Shaping a nanobody against a bacterial activator of HSP90 ATPase

The target is an activator of HSP90 ATPase from Chryseobacterium, possibly a single domain of that protein. Its site combines helices, strands and loops, and is rich in aromatic side chains.

The target sequence is MEPITIKITILEPLQKVWDYFYHPKHIMKWNFATPNWHCPKASIDFRVGGHFNYRMECRDKSYGYDFAGTIEEIREKEYVRTKLTDGRTVEVFFNELDPEMTEIVQIFEPEHKYSREMQRMAWYAILDRFHKHVENAK

The binder, a nanobody of 118 residues, starts as QVQLVQSGGGLVQAGGSLRLSCAASVRISAFFAIGWYRQAPGKQRELVADIFYNGSTNYADSGKGRFTISRDNAKNTVYLQMNRLKPEDTAVYYCHAFLVNGGGADAWGQGTQVTVSS

The two are predicted to dock like this:
Amino acid sequence: MEPITIKITILEPLQKVWDYFYHPKHIMKWNFATPNWHCPKASIDFRVGGHFNYRMECRDKSYGYDFAGTIEEIREKEYVRTKLTDGRTVEVFFNELDPEMTEIVQIFEPEHKYSREMQRMAWYAILDRFHKHVENAK
Amino acid sequence: QVQLVQSGGGLVQAGGSLRLSCAASVRISAFFAIGWYRQAPGKQRELVADIFYNGSTNYADSGKGRFTISRDNAKNTVYLQMNRLKPEDTAVYYCHAFLVNGGGADAWGQGTQVTVSS
Repeated sequence: MEPITIKITILEPLQKVWDYFYHPKHIMKWNFATPNWHCPKASIDFRVGGHFNYRMECRDKSYGYDFAGTIEEIREKEYVRTKLTDGRTVEVFFNELDPEMTEIVQIFEPEHKYSREMQRMAWYAILDRFHKHVENAK
Repeated sequence: QVQLVQSGGGLVQAGGSLRLSCAASVRISAFFAIGWYRQAPGKQRELVADIFYNGSTNYADSGKGRFTISRDNAKNTVYLQMNRLKPEDTAVYYCHAFLVNGGGADAWGQGTQVTVSS
């Protein structure tokens, strides 16, 4: 299925954006799309071949699941490719637009059974929460 | 597993109104979006309206200005108010919910027939 591309510009230095994107304590603060969900636990072995697992739950505890996969490629402060447990590929590019401005481009394979537009909006909502988290954690 | 149970619908004369209901087995606040699709005989299922977690709404052109989607979080229910109904609105209407980060977790209601007679 054709991948979906989303992108966002963050008014923060590349190093901070990179560190906050892959640090478990930050991931737990941004890796959910709506206020009624949260990420109560995150683990990531940040190396090629390393595994990650982000626990996703409704705050009322009515539903939960694990968002997990393996890191396939890392180019320091430029690019990370992961494969989700269901075999879908996710790529994240980090582009330094200037010393205080970073662009993230995220390219992911959607689940074929669900609306592409809903998936785009949900993944973008998470990326936007990351954006706000990084800029507010000065 | 999320379940959506629909009610409402039926036969109505052109110009009339109907209110469709969709009750969820979990809090509807867990959904990224919940809304309505419809399928007329021999046609593909099409969007009618969505309401998103933040309360914003999206309407297909076919029902814009005549249809209103709303929710009651206390009752875990979403409503589609359909006014000034036309024979072209005749279809089976399906409630649909999309869960955020749910690993393919969407749900469909059982379908409700709406028939608009001229």

Numbering runs sequentially along each chain, without an antibody numbering scheme. All structures here come from models, and every effect on binding is predicted from them rather than measured.

At the start, the binder's CDR1 and CDR2 loops rest F32 and F52 on the target's helical M118 and M121, while CDR3 lies along target Y63, Y65 and Y114. Each design makes several swaps in the parent sequence, meaning the best one so far.

Are D50Y in CDR2 and G102Y, G103S and G104S in CDR3 predicted to strengthen binding? Yes, they strengthen it. Binder G102 only grazed target Y65, whereas the tyrosine nestles among target M56, F67, W123 and I126 and hydrogen-bonds to N31. Binder S103 gains a backbone hydrogen bond to target Y65, S104 bonds to target E111, and Y50 makes no lasting contact. Filling the hydrophobic pocket plausibly helps most, though no swap is tested alone. All four enter the parent sequence.

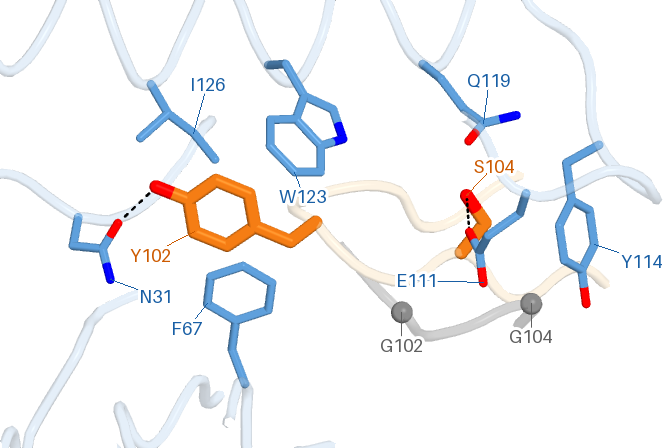
G102Y and G104S near target N31, F67, E111 and W123, with the old binder laid onto the new pose, old side chains gray, new ones orange and target residues blue. The close-ups each come from a single predicted structure, whose polar contacts are dashed; only those that persist from model to model count as bonds in the text.

In what direction, if any, would A30F in CDR1 and Y53T in CDR2 move predicted binding? Sharply downward. Binder F30 keeps the backbone bond to target W37 and adds contact with N36, C58 and D60, while T53 still touches target T34 but no longer P35. The contacts hardly explain so large a fall, and the parent sequence stays.

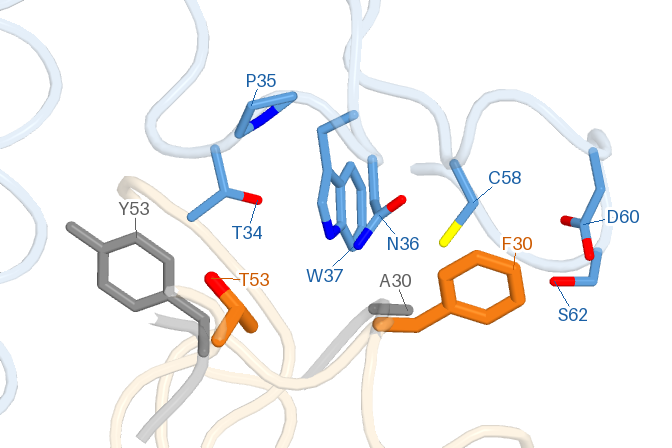
A30F and Y53T beside target T34, P35, N36, W37, C58 and D60.

Is the variant with F52D and N101D predicted to bind less well than the parent sequence? Yes, far less well, and no reliable pose emerges. Binder F52 lay against target M118 and M121, and N101, in CDR3, against target W37 and M56. Charged carboxylates probably suit these nonpolar surroundings poorly. Neither swap is kept.

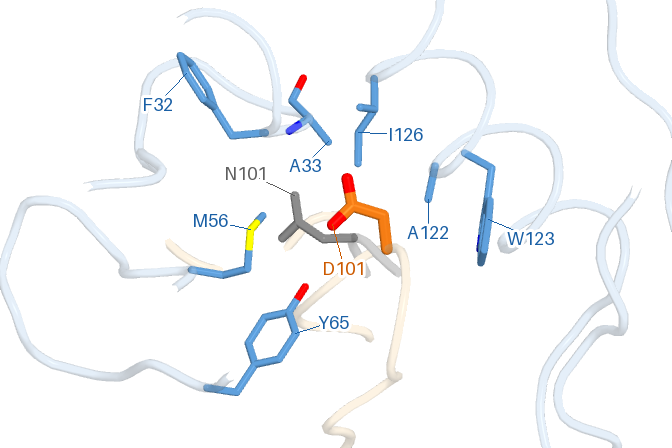
N101D among target A33, M56, Y65 and W123.

Would F32R and Y102F tighten or loosen the modelled grip on the target? Loosen it greatly, again leaving no trustworthy pose. Arginine brings charge to where binder F32 covered target M118, M121 and A122, and phenylalanine removes the hydroxyl from binder Y102, the likely partner of target N31. Either could be responsible, and both are dropped.

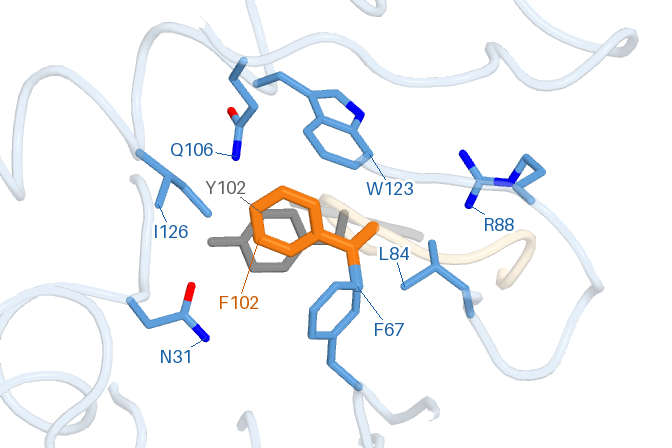
Y102F near target N31, F67, W123 and I126.

Does the variant with R27K in CDR1 and V100N in CDR3 show enhanced predicted affinity? No, diminished. Binder R27 formed a salt bridge with target D60, which the shorter lysine does not hold. Binder position 100 shifts from target A122 to W37 and Y65, and its neighbours N101 and Y102 lose touch with target M56, suggesting a less well seated loop. The parent sequence stands.

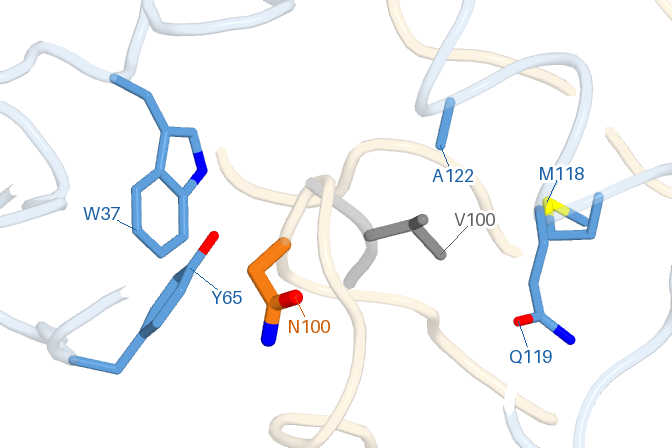
V100N near target W37, Y65 and A122.

Do S103V and A105H strengthen computed binding? Yes, they do. Binder A105 only skimmed target Y63, but histidine lies against it and forms a hydrogen bond. Binder V103 stays on target Y65, although it and Y102 give up their backbone bonds to that residue. Better coverage of the two target tyrosines may outweigh this loss. Both swaps carry forward.

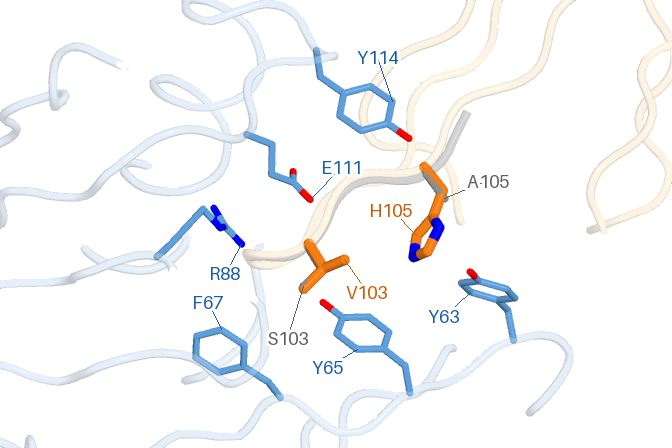
S103V and A105H beside target Y63, Y65 and Y114.

Which way, if any, would N101G and D106E move predicted binding? Downward. Binder N101 touched target W37 and M56 and hydrogen-bonded to A33 and Y65, while glycine only brushes its surroundings. Binder E106 rests on target Y114 as aspartate did. Lost contact at 101 may matter in this setting, but the swaps cannot be separated, and neither is retained.

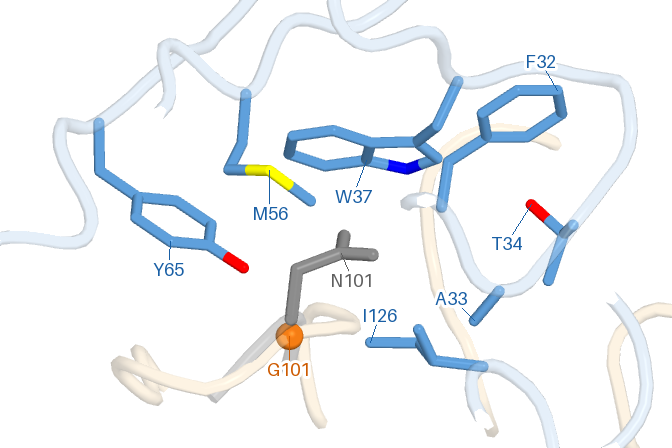
N101G near target A33, W37, M56 and Y65.

Is the variant with Y102W and S104Y expected to bind less well than the parent sequence? Yes, much less well. Binder W102 still bonds to target N31 but loses M56 and the backbone bond to R88. Binder Y104 rests on target E111 and Y114, without serine's side-chain bond to E111. The larger rings may fit these places poorly, and both are discarded.

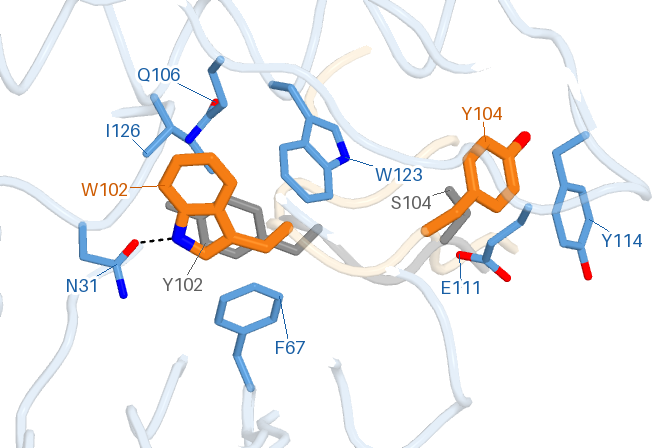
Y102W and S104Y with target N31, F67, E111, Y114 and W123.

Would S29G, Y53R, N101G and H105Q tighten or loosen the predicted grip? Loosen it considerably. In CDR1, binder G29 keeps only a backbone bond to target N36, and R53 trades target P35 for a bond to N36. Binder G101 exchanges asparagine's contacts for a backbone bond to target W123, and Q105 touches target Y63 without bonding. With losses this scattered, no single cause stands out. The parent sequence is unchanged.

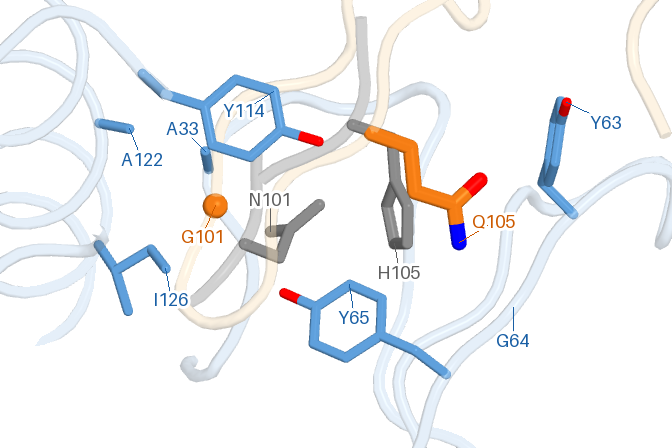
N101G and H105Q near target A33, Y63, Y65 and A122.

Does the variant with V100A and V103A show enhanced computed affinity? No, it is reduced. Binder A100 leaves target A122 and makes only glancing contacts, while A103 remains on target Y65 with less surface to offer. Binder Y102 and H105 also lose bonds to target R88 and Y63, hinting at a small shift of the loop. Both valines stay for this round.

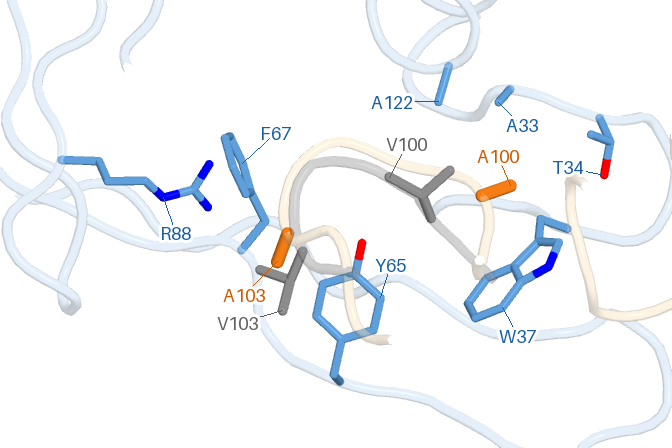
V100A and V103A near target Y65, R88 and A122.

Are S29L and Y102V predicted to strengthen binding? No, binding gets far weaker. Binder L29 meets target N36 much as serine did. Binder V102 still touches target F67 and W123, but loses N31, M56 and I126. A partly emptied pocket is the likelier cause, and the swaps are set aside.

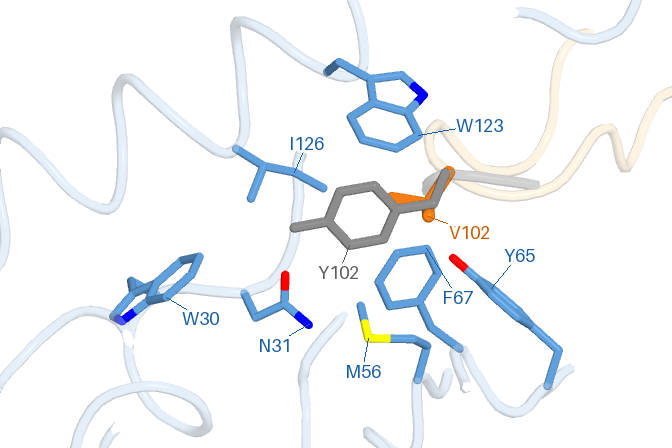
Y102V among target N31, M56, F67, W123 and I126.

Where, if anywhere, would F52A, F98R, L99F and Y102W move predicted binding? Steeply downward, with no dependable pose. Binder F52 and F98 had covered target M118 and its neighbours, L99 had touched target Y63, and Y102 had filled the pocket. Removing two rings while enlarging two other side chains probably disrupts too much nonpolar fit. None is kept.

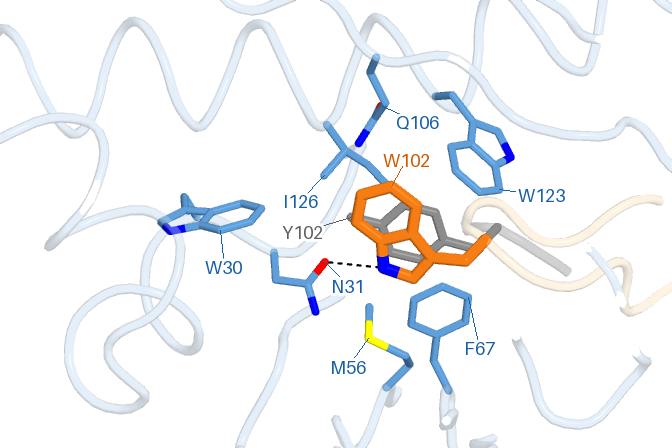
Y102W near target N31, M56, F67 and W123.

Is the variant with F52V and V103N predicted to bind less well than the parent sequence? No, about as well. Binder V52 keeps target M121 but lets go of M118, while N103 stays on target Y65 and adds hydrogen bonds to it and to R88. The swaps may offset each other, or both may be mild. The parent sequence remains.

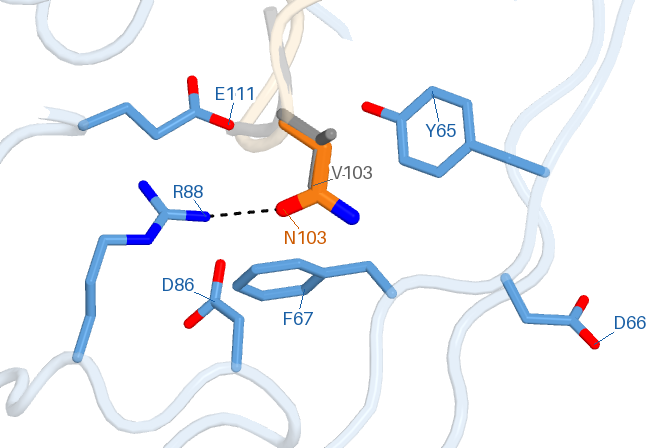
V103N beside target Y65, F67 and R88.

Would A30S and V103K tighten or loosen the modelled grip? Neither, likely. Binder S30 retains the backbone bond to target W37, and K103 lies on target Y65 with an added backbone bond. Position 103 thus seems to accept quite different side chains. With no clear gain, neither swap is adopted.

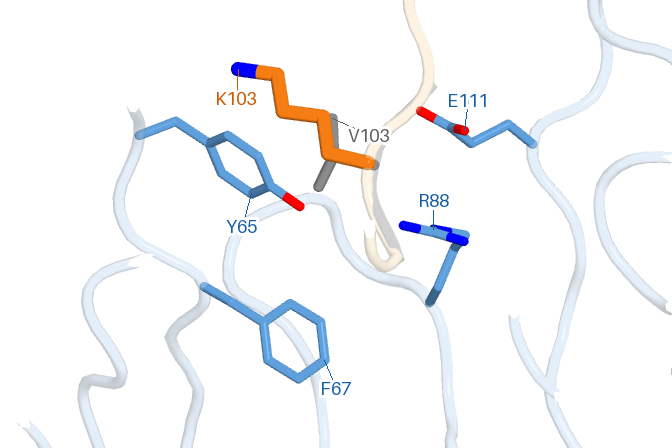
V103K beside target Y65, R88 and E111.

Does the variant with V100G and N101G show enhanced predicted affinity? Yes, enhanced. Binder G100 only grazes target Y65 and A122, G101 replaces asparagine's contacts with a backbone bond to target W123, and Y102 regains its backbone bond to target Y65. Binder R27 loses its salt bridge, and H105 its hydrogen bond. N101G appeared in two weaker designs, both with V100 and other swaps, so perhaps it takes adjacent glycines to let the loop settle around Y102. Both join the parent sequence.

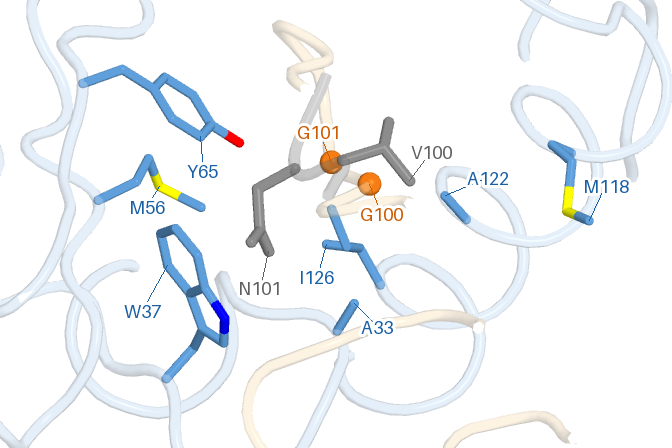
V100G and N101G near target W37, M56, Y65 and A122.

Do R27G, S29N, G100D and G101F strengthen computed binding? No, it weakens. Binder R27 was already scarcely touching target D60, and N29 stays on target N36. Binder D100 meets target W37 and Y65, while F101 spreads across target A33, T34, W37, A122 and I126. The added contacts do not explain a decline, though a charge beside aromatic rings or lost flexibility might. These swaps are left out.

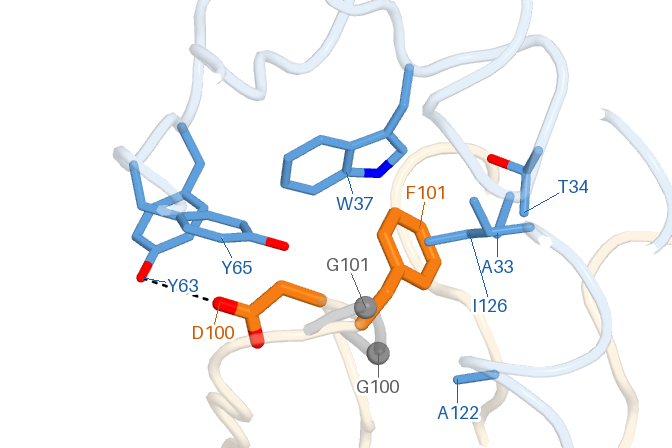
G100D and G101F among target T34, W37, Y65, A122 and I126.

The best design overall therefore carries D50Y, V100G, N101G, G102Y, G103V, G104S and A105H. It is predicted to bind far better than the start, with a confidently modelled interface in which binder Y50 now touches target M118.

Its sequence is QVQLVQSGGGLVQAGGSLRLSCAASVRISAFFAIGWYRQAPGKQRELVAYIFYNGSTNYADSGKGRFTISRDNAKNTVYLQMNRLKPEDTAVYYCHAFLGGYVSHDAWGQGTQVTVSS

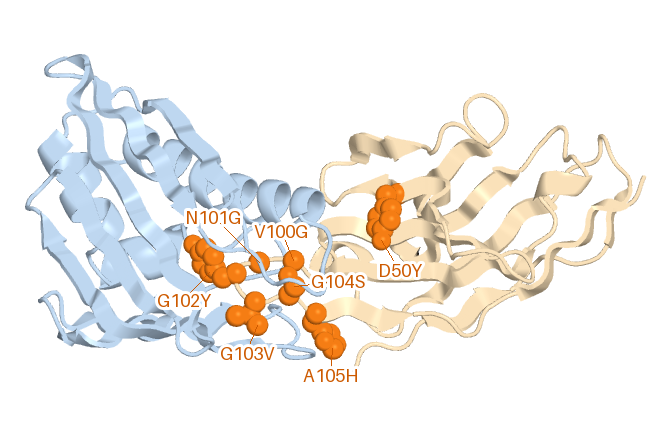
The whole final complex, with the target pale blue, the binder pale orange and side chains that differ from the start as orange spheres.

The predictions favor a tyrosine at binder position 102, filling the pocket of target M56, F67, W123 and I126 and bonding to N31. Every design that replaces it fares far worse, although each has other swaps too. They also favor paired glycines at binder 100 and 101, serine at 104 facing target E111, and histidine at 105 against target Y63. Binder 103, on target Y65, appears tolerant of valine, asparagine or lysine.

Over the target's M118 and M121 helix, the predictions favor nonpolar side chains at binder 32, 52 and 98, all phenylalanine in the best design, though valine may serve at 52. Small residues at binder 29 and 30 suffice for bonds to target N36 and W37. The models argue against charge on that helix face or at binder 100 and 101, against large rings at binder 30 and 104, and against assuming that more contacts mean a better fit.